# Designing a minibinder against a Limnobacter MarR family regulator

The target is a MarR family winged helix-turn-helix transcriptional regulator from Limnobacter.

Target sequence: MTNKDFLALDNQLCFSLYATSLAITQLYKPMLEPLNLTYPQYLVMMILWESDGVSLNHIAGLLGQQPGAITPVIKRLAEQGYLNKSRCETDERQLQICLTDEGRALKDKAYDINNCIVKQCGVERANLMRLKTELDDIRRRIVAGE

Starting binder sequence: GLSPEEQLKIMKEKYEKYKNSFPYGPPAEFFLKMAEANIKLDPEIFAMAIQMLKLVFQLAEEDEAFDKKQAKKAKSQ

Here is the predicted structure of the unmutated complex.
């Protein structure tokens, strides 16, 4: 294998995935500033907007992270008033991460961010959803092969 | 400009600071290993890895600075 073959970016999936993720993070940052969110904070908020009242472990699992990596992000969001640890109506004996009213209201302000990202990527929404599905399937197969 | 060895040294120092930072640790590790493997073998691959490391750490540093601003605002309320 030559060095050219090794660096053929079209053939090296990991490089493309990381470079794309970082480029997308750069697109988010200026749009998230008015919401007082960093990108990792925004990722946690997106999970909660879809499924409120979930455990730290659940959030970490969806992000592919250890709970310890997510704990500082949760703590910061709680300090900002967007979430708190509380007992959920469905399981009063477990502490869950729950949105506050301010955290729920923030979703309306964030609505246009996804539309802007889709436009800046220059790819039709249907093709982005297909790409996401294919990437999720690859990740699922790798995890299942353990 | 800095030599490749000096650039790599700086990137290693920043990696130690941010290696456990979500979501930046894993991409930093990947590009650092790429830079280390290619510093004497392929200058183009090395340069690309360094550019990616600079981006990763720029983003991590921006998040850290933003969090510090938010923390100061919360305390002053």
């Amino acid at each position: 294998m030559t060095n050219k073959d090794f660096l053929a970016l079209d053939n090296q999936l990991c490089f493309s995935l990381y470079a794309t993720s970082l480029a997308i993070t750069q697109l988010y940052k200026p749009m998230l500033e008015p919401l007082n969110l960093t990108y990792p904070q925004y990722l946690v908020m997106m999970i909660l907007w879809e499924s409120d009242g979930v455990s730290l472990n659940h959030i970490a699992g969806l992000l592919g992270q250890q709970p310890g990596a997510i704990t500082p992000v949760i703590k910061r969001l709680a300090e900002q008033g967007y979430l708190n640890k509380s007992r959920c109506e469905t399981d009063e004996r477990q502490l869950q991460i729950c949105l506050t009213d301010e955290g729920r209201a923030l979703k309306d302000k964030a609505y246009d961010i996804n539309n802007c990202i889709v436009k800046q990527c220059g790819v039709e929404r249907a093709n982005l959803m297909r790409l996401k599905t294919e990437l999720d399937d690859i990740r699922r197969r790798i995890v299942a092969g353990e | 400009g800095l030599s490749p060895e000096e650039q790599l040294k700086i990137m290693k120092e920043k990696y130690e600071k941010y290696k456990n930072s979500f979501p930046y640790g894993p991409p930093a590790e990947f590009f650092l290993k790429m830079a280390e493997a290619n510093i004497k073998l392929d200058p183009e691959i090395f340069a690309m890895a360094i550019q990616m490391l600079k981006l990763v750490f720029q983003l991590a540093e921006e998040d850290e600075a933003f969090d510090k601003k938010q923390a100061k605002k919360a305390k002053s309320q």

Every structure and binding outcome described here was computed rather than measured.

Candidate 1. L55A shortened Leu55 in binder helix 3, which rested on the target's Leu22 and Gln26. When introduced into this binder, it was predicted to impair binding. Alanine only grazed Leu22, suggesting that the site needed a longer side chain. The starting design remained the parent, the best design so far.

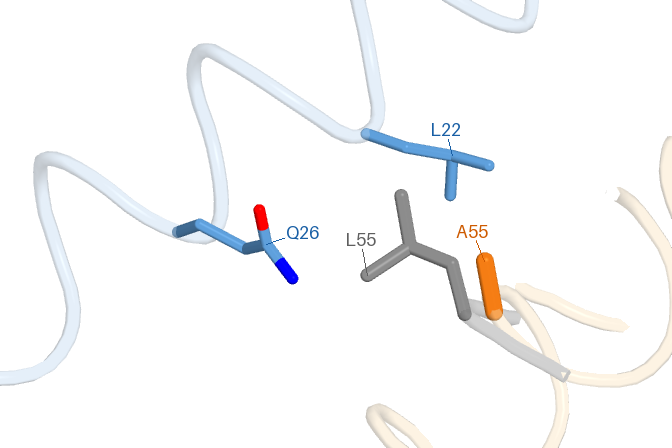
L55A beside target Leu22 and Gln26, with the old side chain gray, the new one orange and target residues blue. Throughout, dashed lines are the polar contacts of just the one model drawn; the text follows the consensus of the predictions, so the two can differ.

Candidate 2. M48I and D63L both altered helix 3, where Met48 touched target Phe15, while Asp63 formed a salt bridge with target Lys29 and touched Thr38. The variant was predicted to be a far worse binder than the parent. No reliable bound arrangement emerged. Leucine could not supply the salt bridge, but either substitution might have been responsible.

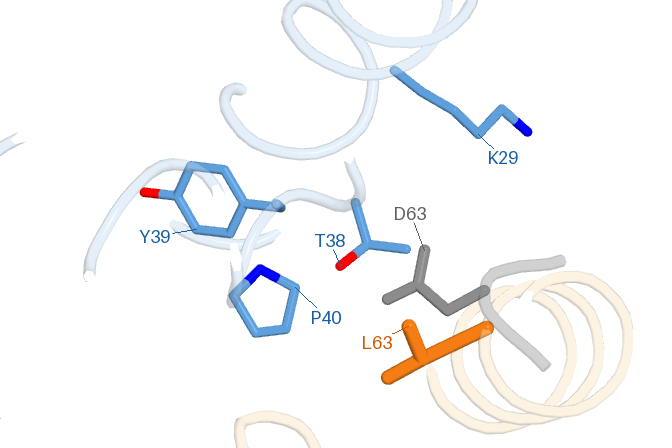
D63L with target Lys29, Thr38, Tyr39 and Pro40.

Candidate 3. M48F and D63T replaced the same partners of target Phe15 and Lys29 with an aromatic and a small polar residue. The modelled interface was plausibly far less stable. Again the binder could not be placed with confidence. Losing the charge at position 63 was a suspect common to both pairs, though neither isolated it.

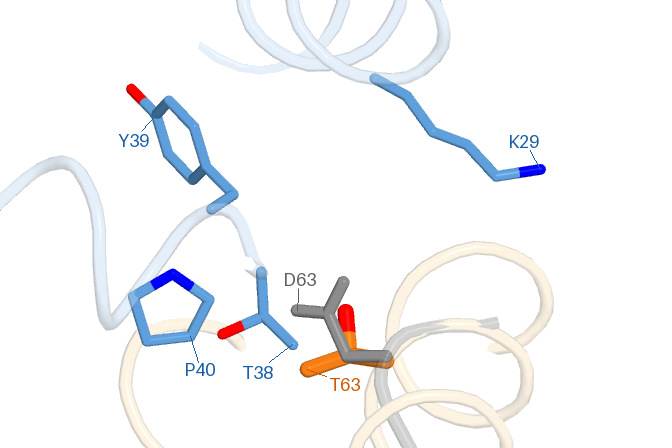
D63T with target Lys29, Thr38, Tyr39 and Pro40.

Candidate 4. L59E and Q70F changed two helix 3 residues. Leu59 lay across target Leu22, Thr25, Gln26 and Lys29, while Gln70 touched Asn36 and made a backbone hydrogen bond with Arg76. Together they were predicted to impair binding. Glu59 hydrogen-bonded to Gln26 and paired with Lys29, and Phe70 met Asn36, Arg76 and Gln80, but binder Phe30 lost Phe15 and Tyr18. The new polar bonds perhaps did not repay the lost packing.

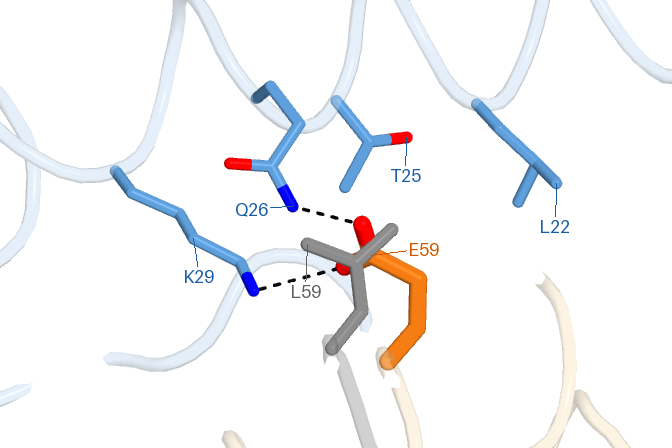
L59E with target Leu22, Thr25, Gln26 and Lys29.

Candidate 5. M52F put a ring in place of helix 3's Met52, which contacted target Phe15 and Ala19. This variant was a worse predicted binder than the parent. Phenylalanine touched the same residues, so the contacts did not explain the decline, although a rigid ring may have fitted less easily than a flexible chain.

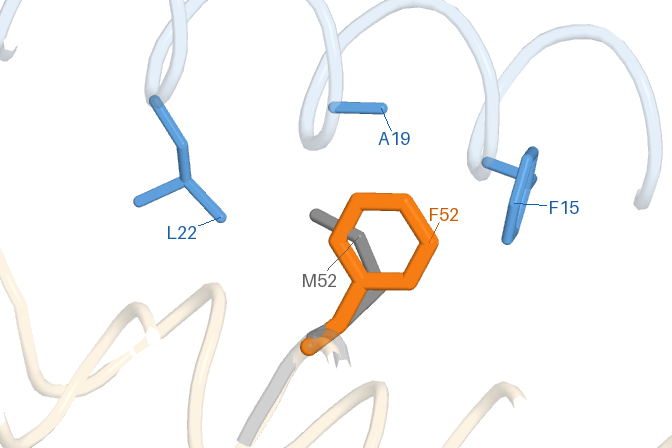
M52F with target Phe15, Ala19 and Leu22.

Candidate 6. E62Q and Q70D altered helix 3's Glu62, which brushed target Lys29, and Gln70, the partner of Asn36 and Arg76. The computed interface was plausibly less stable. Gln62 stayed marginal, while Asp70 touched Arg76 and hydrogen-bonded to Gln80 but lost Asn36. Shorter reach at 70 or lost charge near Lys29 could have contributed.

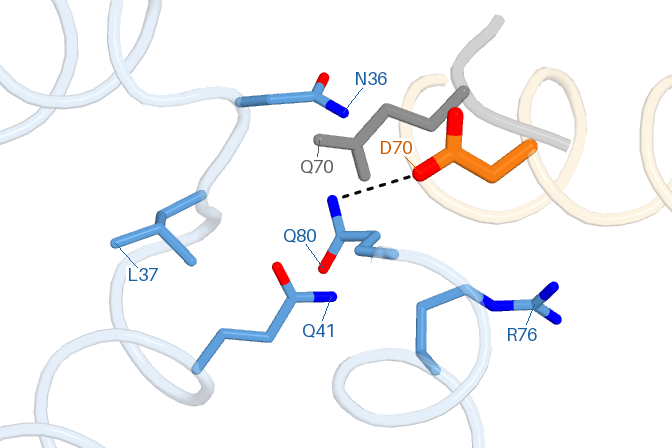
Q70D with target Asn36, Leu37, Gln41, Arg76 and Gln80.

Candidate 7. M48R gave a positive charge to the position where Met48 leaned on target Phe15. In this binder it was predicted to improve binding, and the variant became the parent. Arg48 still lay against Phe15, and no new contact accounted for the gain. Arginine can cover a ring with its long stem while keeping its tip in water, which may have suited this site.

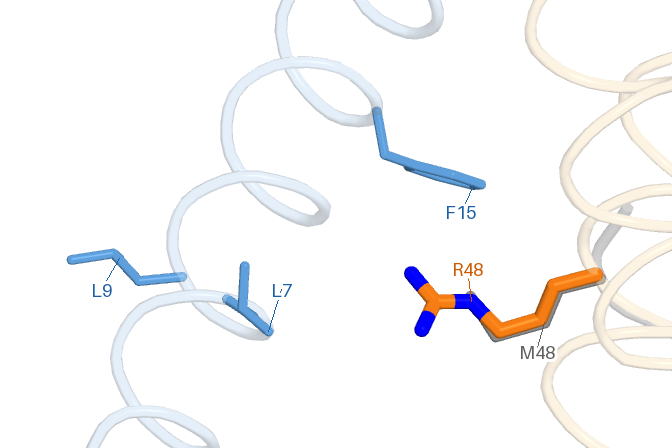
M48R with target Leu7, Leu9 and Phe15.

Candidate 8. D63N neutralized Asp63, the partner of target Lys29 and Thr38, with little change in shape. The variant was expected to bind far worse than the parent. Asn63 touched Thr38 and Pro40, but the salt bridge vanished and binder Leu59 lost Leu22 and Lys29. This lone substitution implicated the negative charge, consistent with candidates 2 and 3.

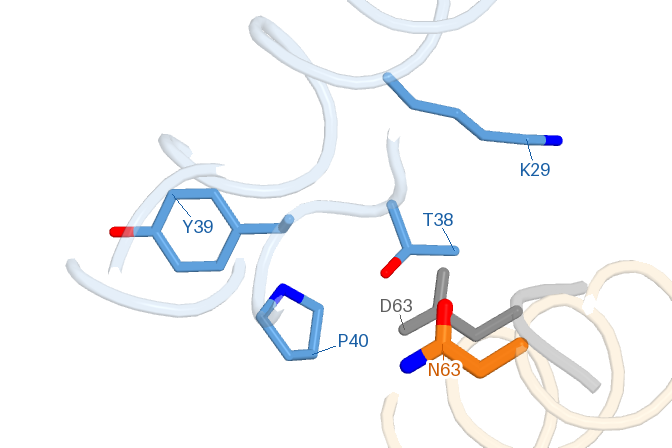
D63N with target Lys29, Thr38, Tyr39 and Pro40.

Candidate 9. F66Q replaced the helix 3 phenylalanine lying on the target loop of Asn36, Leu37 and Thr38. The modelled interface was plausibly more stable, and F66Q joined M48R in the parent. Gln66 kept Thr38 and hydrogen-bonded to the Leu37 backbone. Binder Gln70 gained hydrogen bonds to the Asn36 backbone and Gln41, although Asp67 lost its bond to Gln41, and binder Met34 reached target Phe6. The loop's available backbone groups probably suited an amide better than a ring.

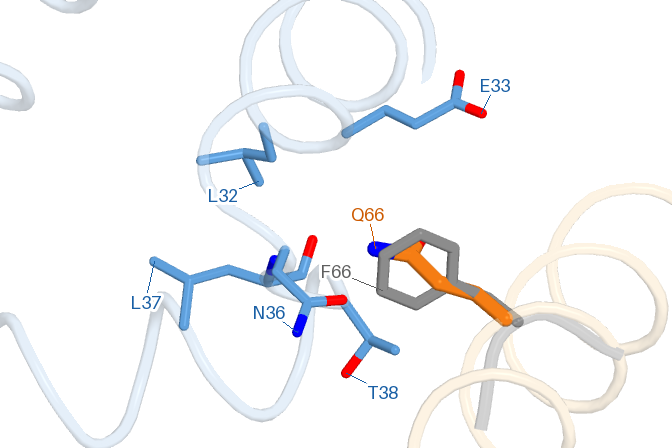
F66Q with target Leu32, Glu33, Asn36, Leu37 and Thr38.

Candidate 10. V56A trimmed helix 3's Val56, which sat against target Leu22. Introduced alone, it was predicted to impair binding severely. Ala56 touched both Tyr18 and Leu22, but binder Phe30 lost Phe15 and Tyr18, and Met34 lost Phe6. The cost may have come from this wider rearrangement more than from the smaller side chain itself.

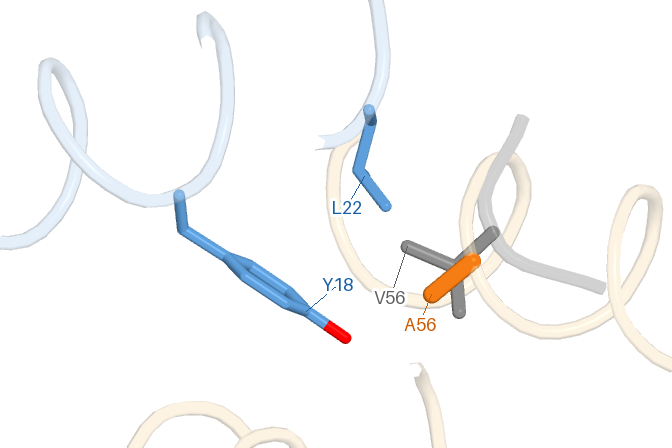
V56A with target Tyr18 and Leu22.

Candidate 11. V56T replaced that same partner of target Leu22 with a polar residue of similar shape. The variant was about as good a predicted binder as the parent, which was retained. Thr56 hardly reached Leu22 and binder Leu55 lost Gln26, while binder Pro27 gained Leu22, perhaps compensating.

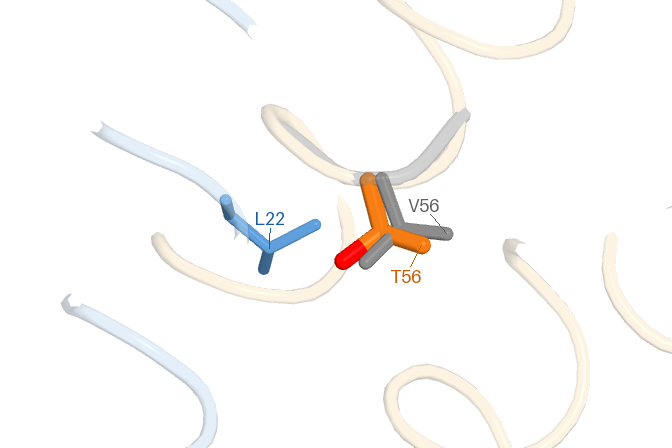
V56T with target Leu22.

Candidate 12. V56A and D67K trimmed the valine on target Leu22 and reversed the charge of helix 3's Asp67, then salt-bridged to target Arg76. The computed interface was plausibly about as stable as before, so the parent stood. Lys67 made only glancing contacts, and Gln66 lost its bond to Leu37. Ala56 kept Leu22, while binder Tyr24, Pro27 and Phe31 gained Thr25, Leu22 and Ala19, respectively. Gains may have offset losses, and alanine's effect evidently depended on context.

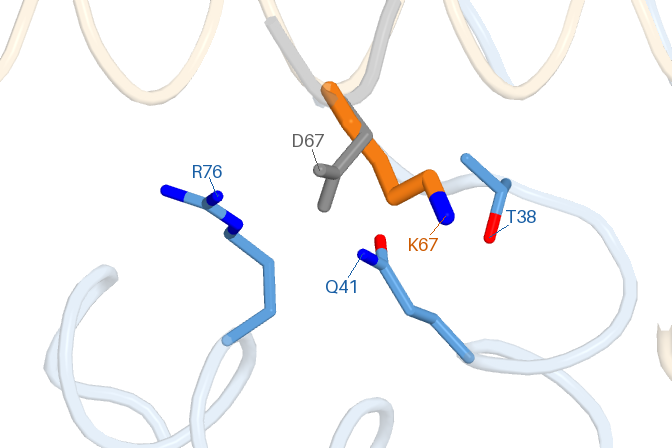
D67K with target Thr38, Gln41 and Arg76.

Candidate 13. F30M removed the ring from Phe30 in binder helix 2, which nestled against target Cys14, Phe15 and Tyr18. The substitution was predicted to weaken binding. Met30 kept Cys14 and Tyr18 but lost Phe15, and binder Met34 lost Phe6. A flat ring probably filled this aromatic patch better.

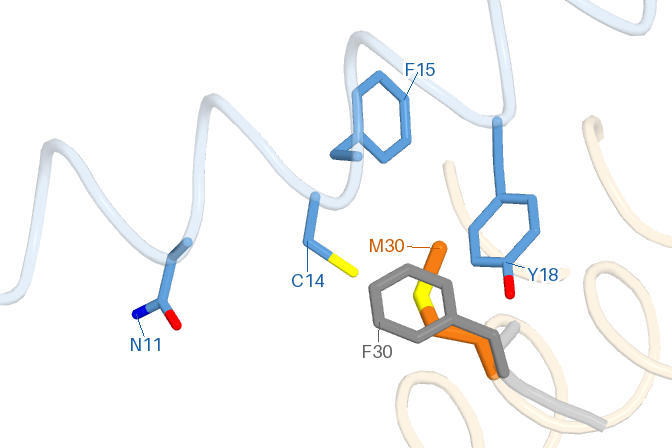
F30M with target Asn11, Cys14, Phe15 and Tyr18.

Candidate 14. F30Y added a hydroxyl to the same ring on target Cys14, Phe15 and Tyr18. The variant was expected to bind about as well as the parent and was not adopted. Tyr30 kept those partners and hydrogen-bonded to the backbone of Asn11 and Phe15, while Met34 again lost Phe6. The ring seemed to matter, whereas the added bonds brought no net benefit.

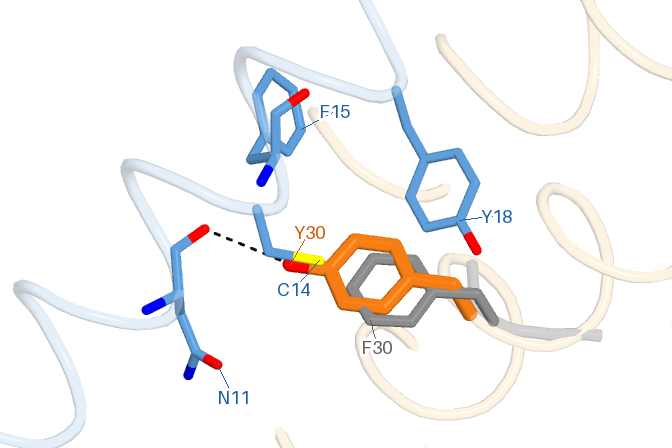
F30Y with target Asn11, Cys14, Phe15 and Tyr18.

Candidate 15. L55H placed a polar ring where Leu55, in this parent, touched target Gln26. The modelled interface was plausibly less stable. His55 touched Leu22 and hydrogen-bonded to Gln26, though binder Met34 lost Phe6. The local contacts did not explain the decline, but with L55A it suggested a preference for a sizeable aliphatic residue.

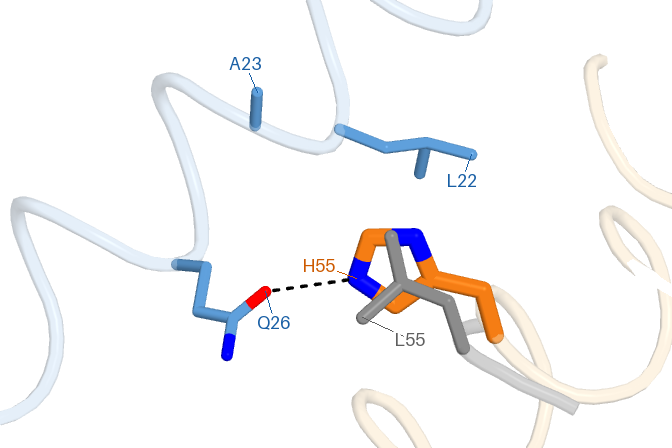
L55H with target Leu22, Ala23 and Gln26.

Candidate 16. M52E and V56A changed the methionine on target Phe15 and Ala19 and the valine on Leu22. Together they were predicted to improve binding, and both entered the parent. Glu52 and Ala56 kept those partners. As in candidate 12, binder Tyr24, Pro27 and Phe31 gained Thr25, Leu22 and Ala19, although Met34 lost Phe15. Helix 2 may have settled more closely against the target, but M52E was never tried alone, so neither substitution could take sole credit.

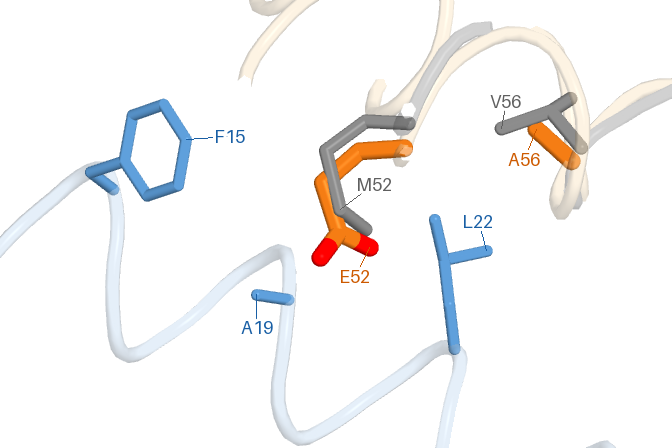
M52E and V56A with target Phe15, Ala19 and Leu22.

Candidate 17. Q66A and Q70K replaced the binder glutamines that hydrogen-bonded to the target, Gln66 to the Leu37 backbone and Gln70 to Asn36 and Gln41. The variant was a worse predicted binder than the parent. Lys70 kept bonds to the Asn36 backbone and Gln41 but lost Arg76, while Ala66 only skimmed Thr38. The missing Leu37 bond or a positive charge near Arg76 could have been responsible.

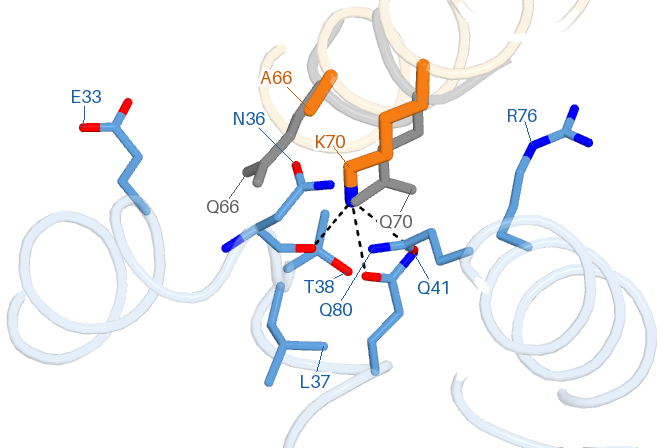
Q66A and Q70K with target Glu33, Asn36, Leu37, Thr38, Gln41, Arg76 and Gln80.

Candidate 18. A56F enlarged the alanine facing target Leu22. The computed interface was plausibly much less stable. Phe56 still touched Leu22, but binder Tyr24 lost Thr25 and Pro27 lost Leu22. The bulky ring probably held helix 2 away from the target.

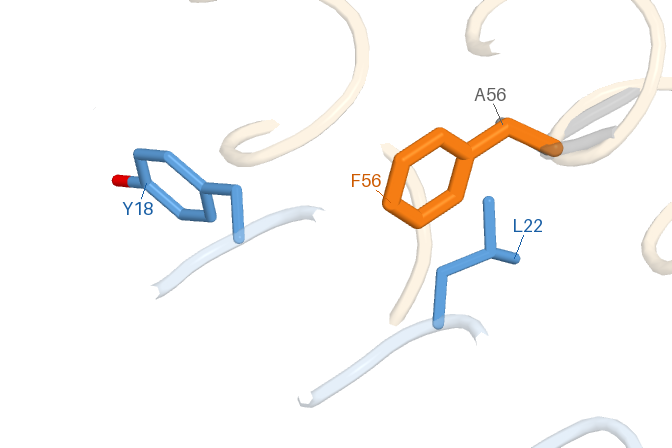
A56F with target Tyr18 and Leu22.

Candidate 19. L59T shortened the leucine spanning target Leu22, Thr25, Gln26 and Lys29. In this binder it was predicted to impair binding greatly. Thr59 hydrogen-bonded to Gln26 and touched Lys29 but lost Leu22 and Thr25. As in candidate 4, a polar bond apparently could not replace broad nonpolar packing.

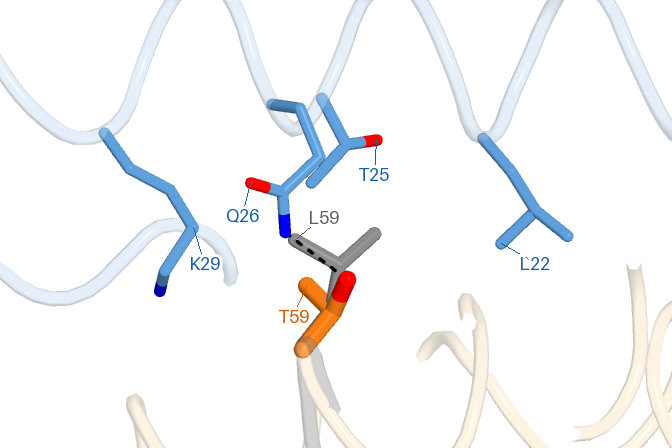
L59T with target Leu22, Thr25, Gln26 and Lys29.

The best design was candidate 16, carrying M48R, M52E, V56A and F66Q. It had a confidently modelled interface and was predicted to bind far better than the starting design.

Final binder sequence: GLSPEEQLKIMKEKYEKYKNSFPYGPPAEFFLKMAEANIKLDPEIFARAIQELKLAFQLAEEDEAQDKKQAKKAKSQ

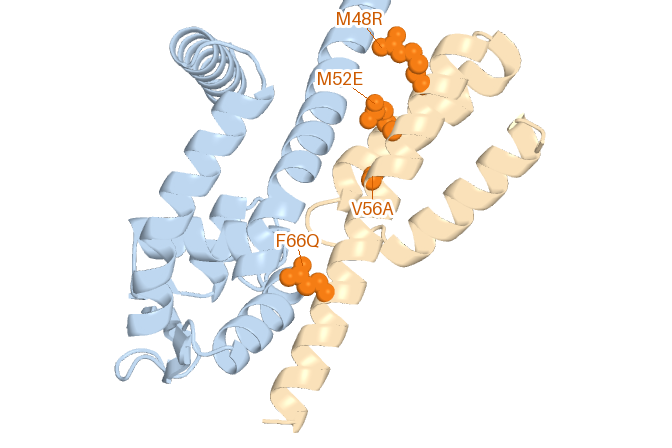
The final complex, with the target pale blue, the binder pale orange and side chains that differ from the start as orange spheres.

Along the target helix bearing Phe15, Tyr18 and Leu22, the predictions favored broad packing: an aromatic ring at binder position 30 and leucines at 55 and 59. Arginine was preferred at 48, beside Phe15. Position 56 suited a small residue, though alanine featured in a gain only alongside Glu52. Binder Phe22, Pro23, Pro27 and Phe31 also carried the interface but were never varied.

Around the target's Lys29 and its Asn36 to Thr38 loop, the predictions favored specific polar partners: aspartate at 63 for the salt bridge and glutamine at 66 for the Leu37 backbone. Glutamine was also retained at 70, although it was changed only in pairs. The models argued against neutralizing position 63, placing phenylalanine at 52 or 56, and trading leucine packing for a hydrogen bond to Gln26.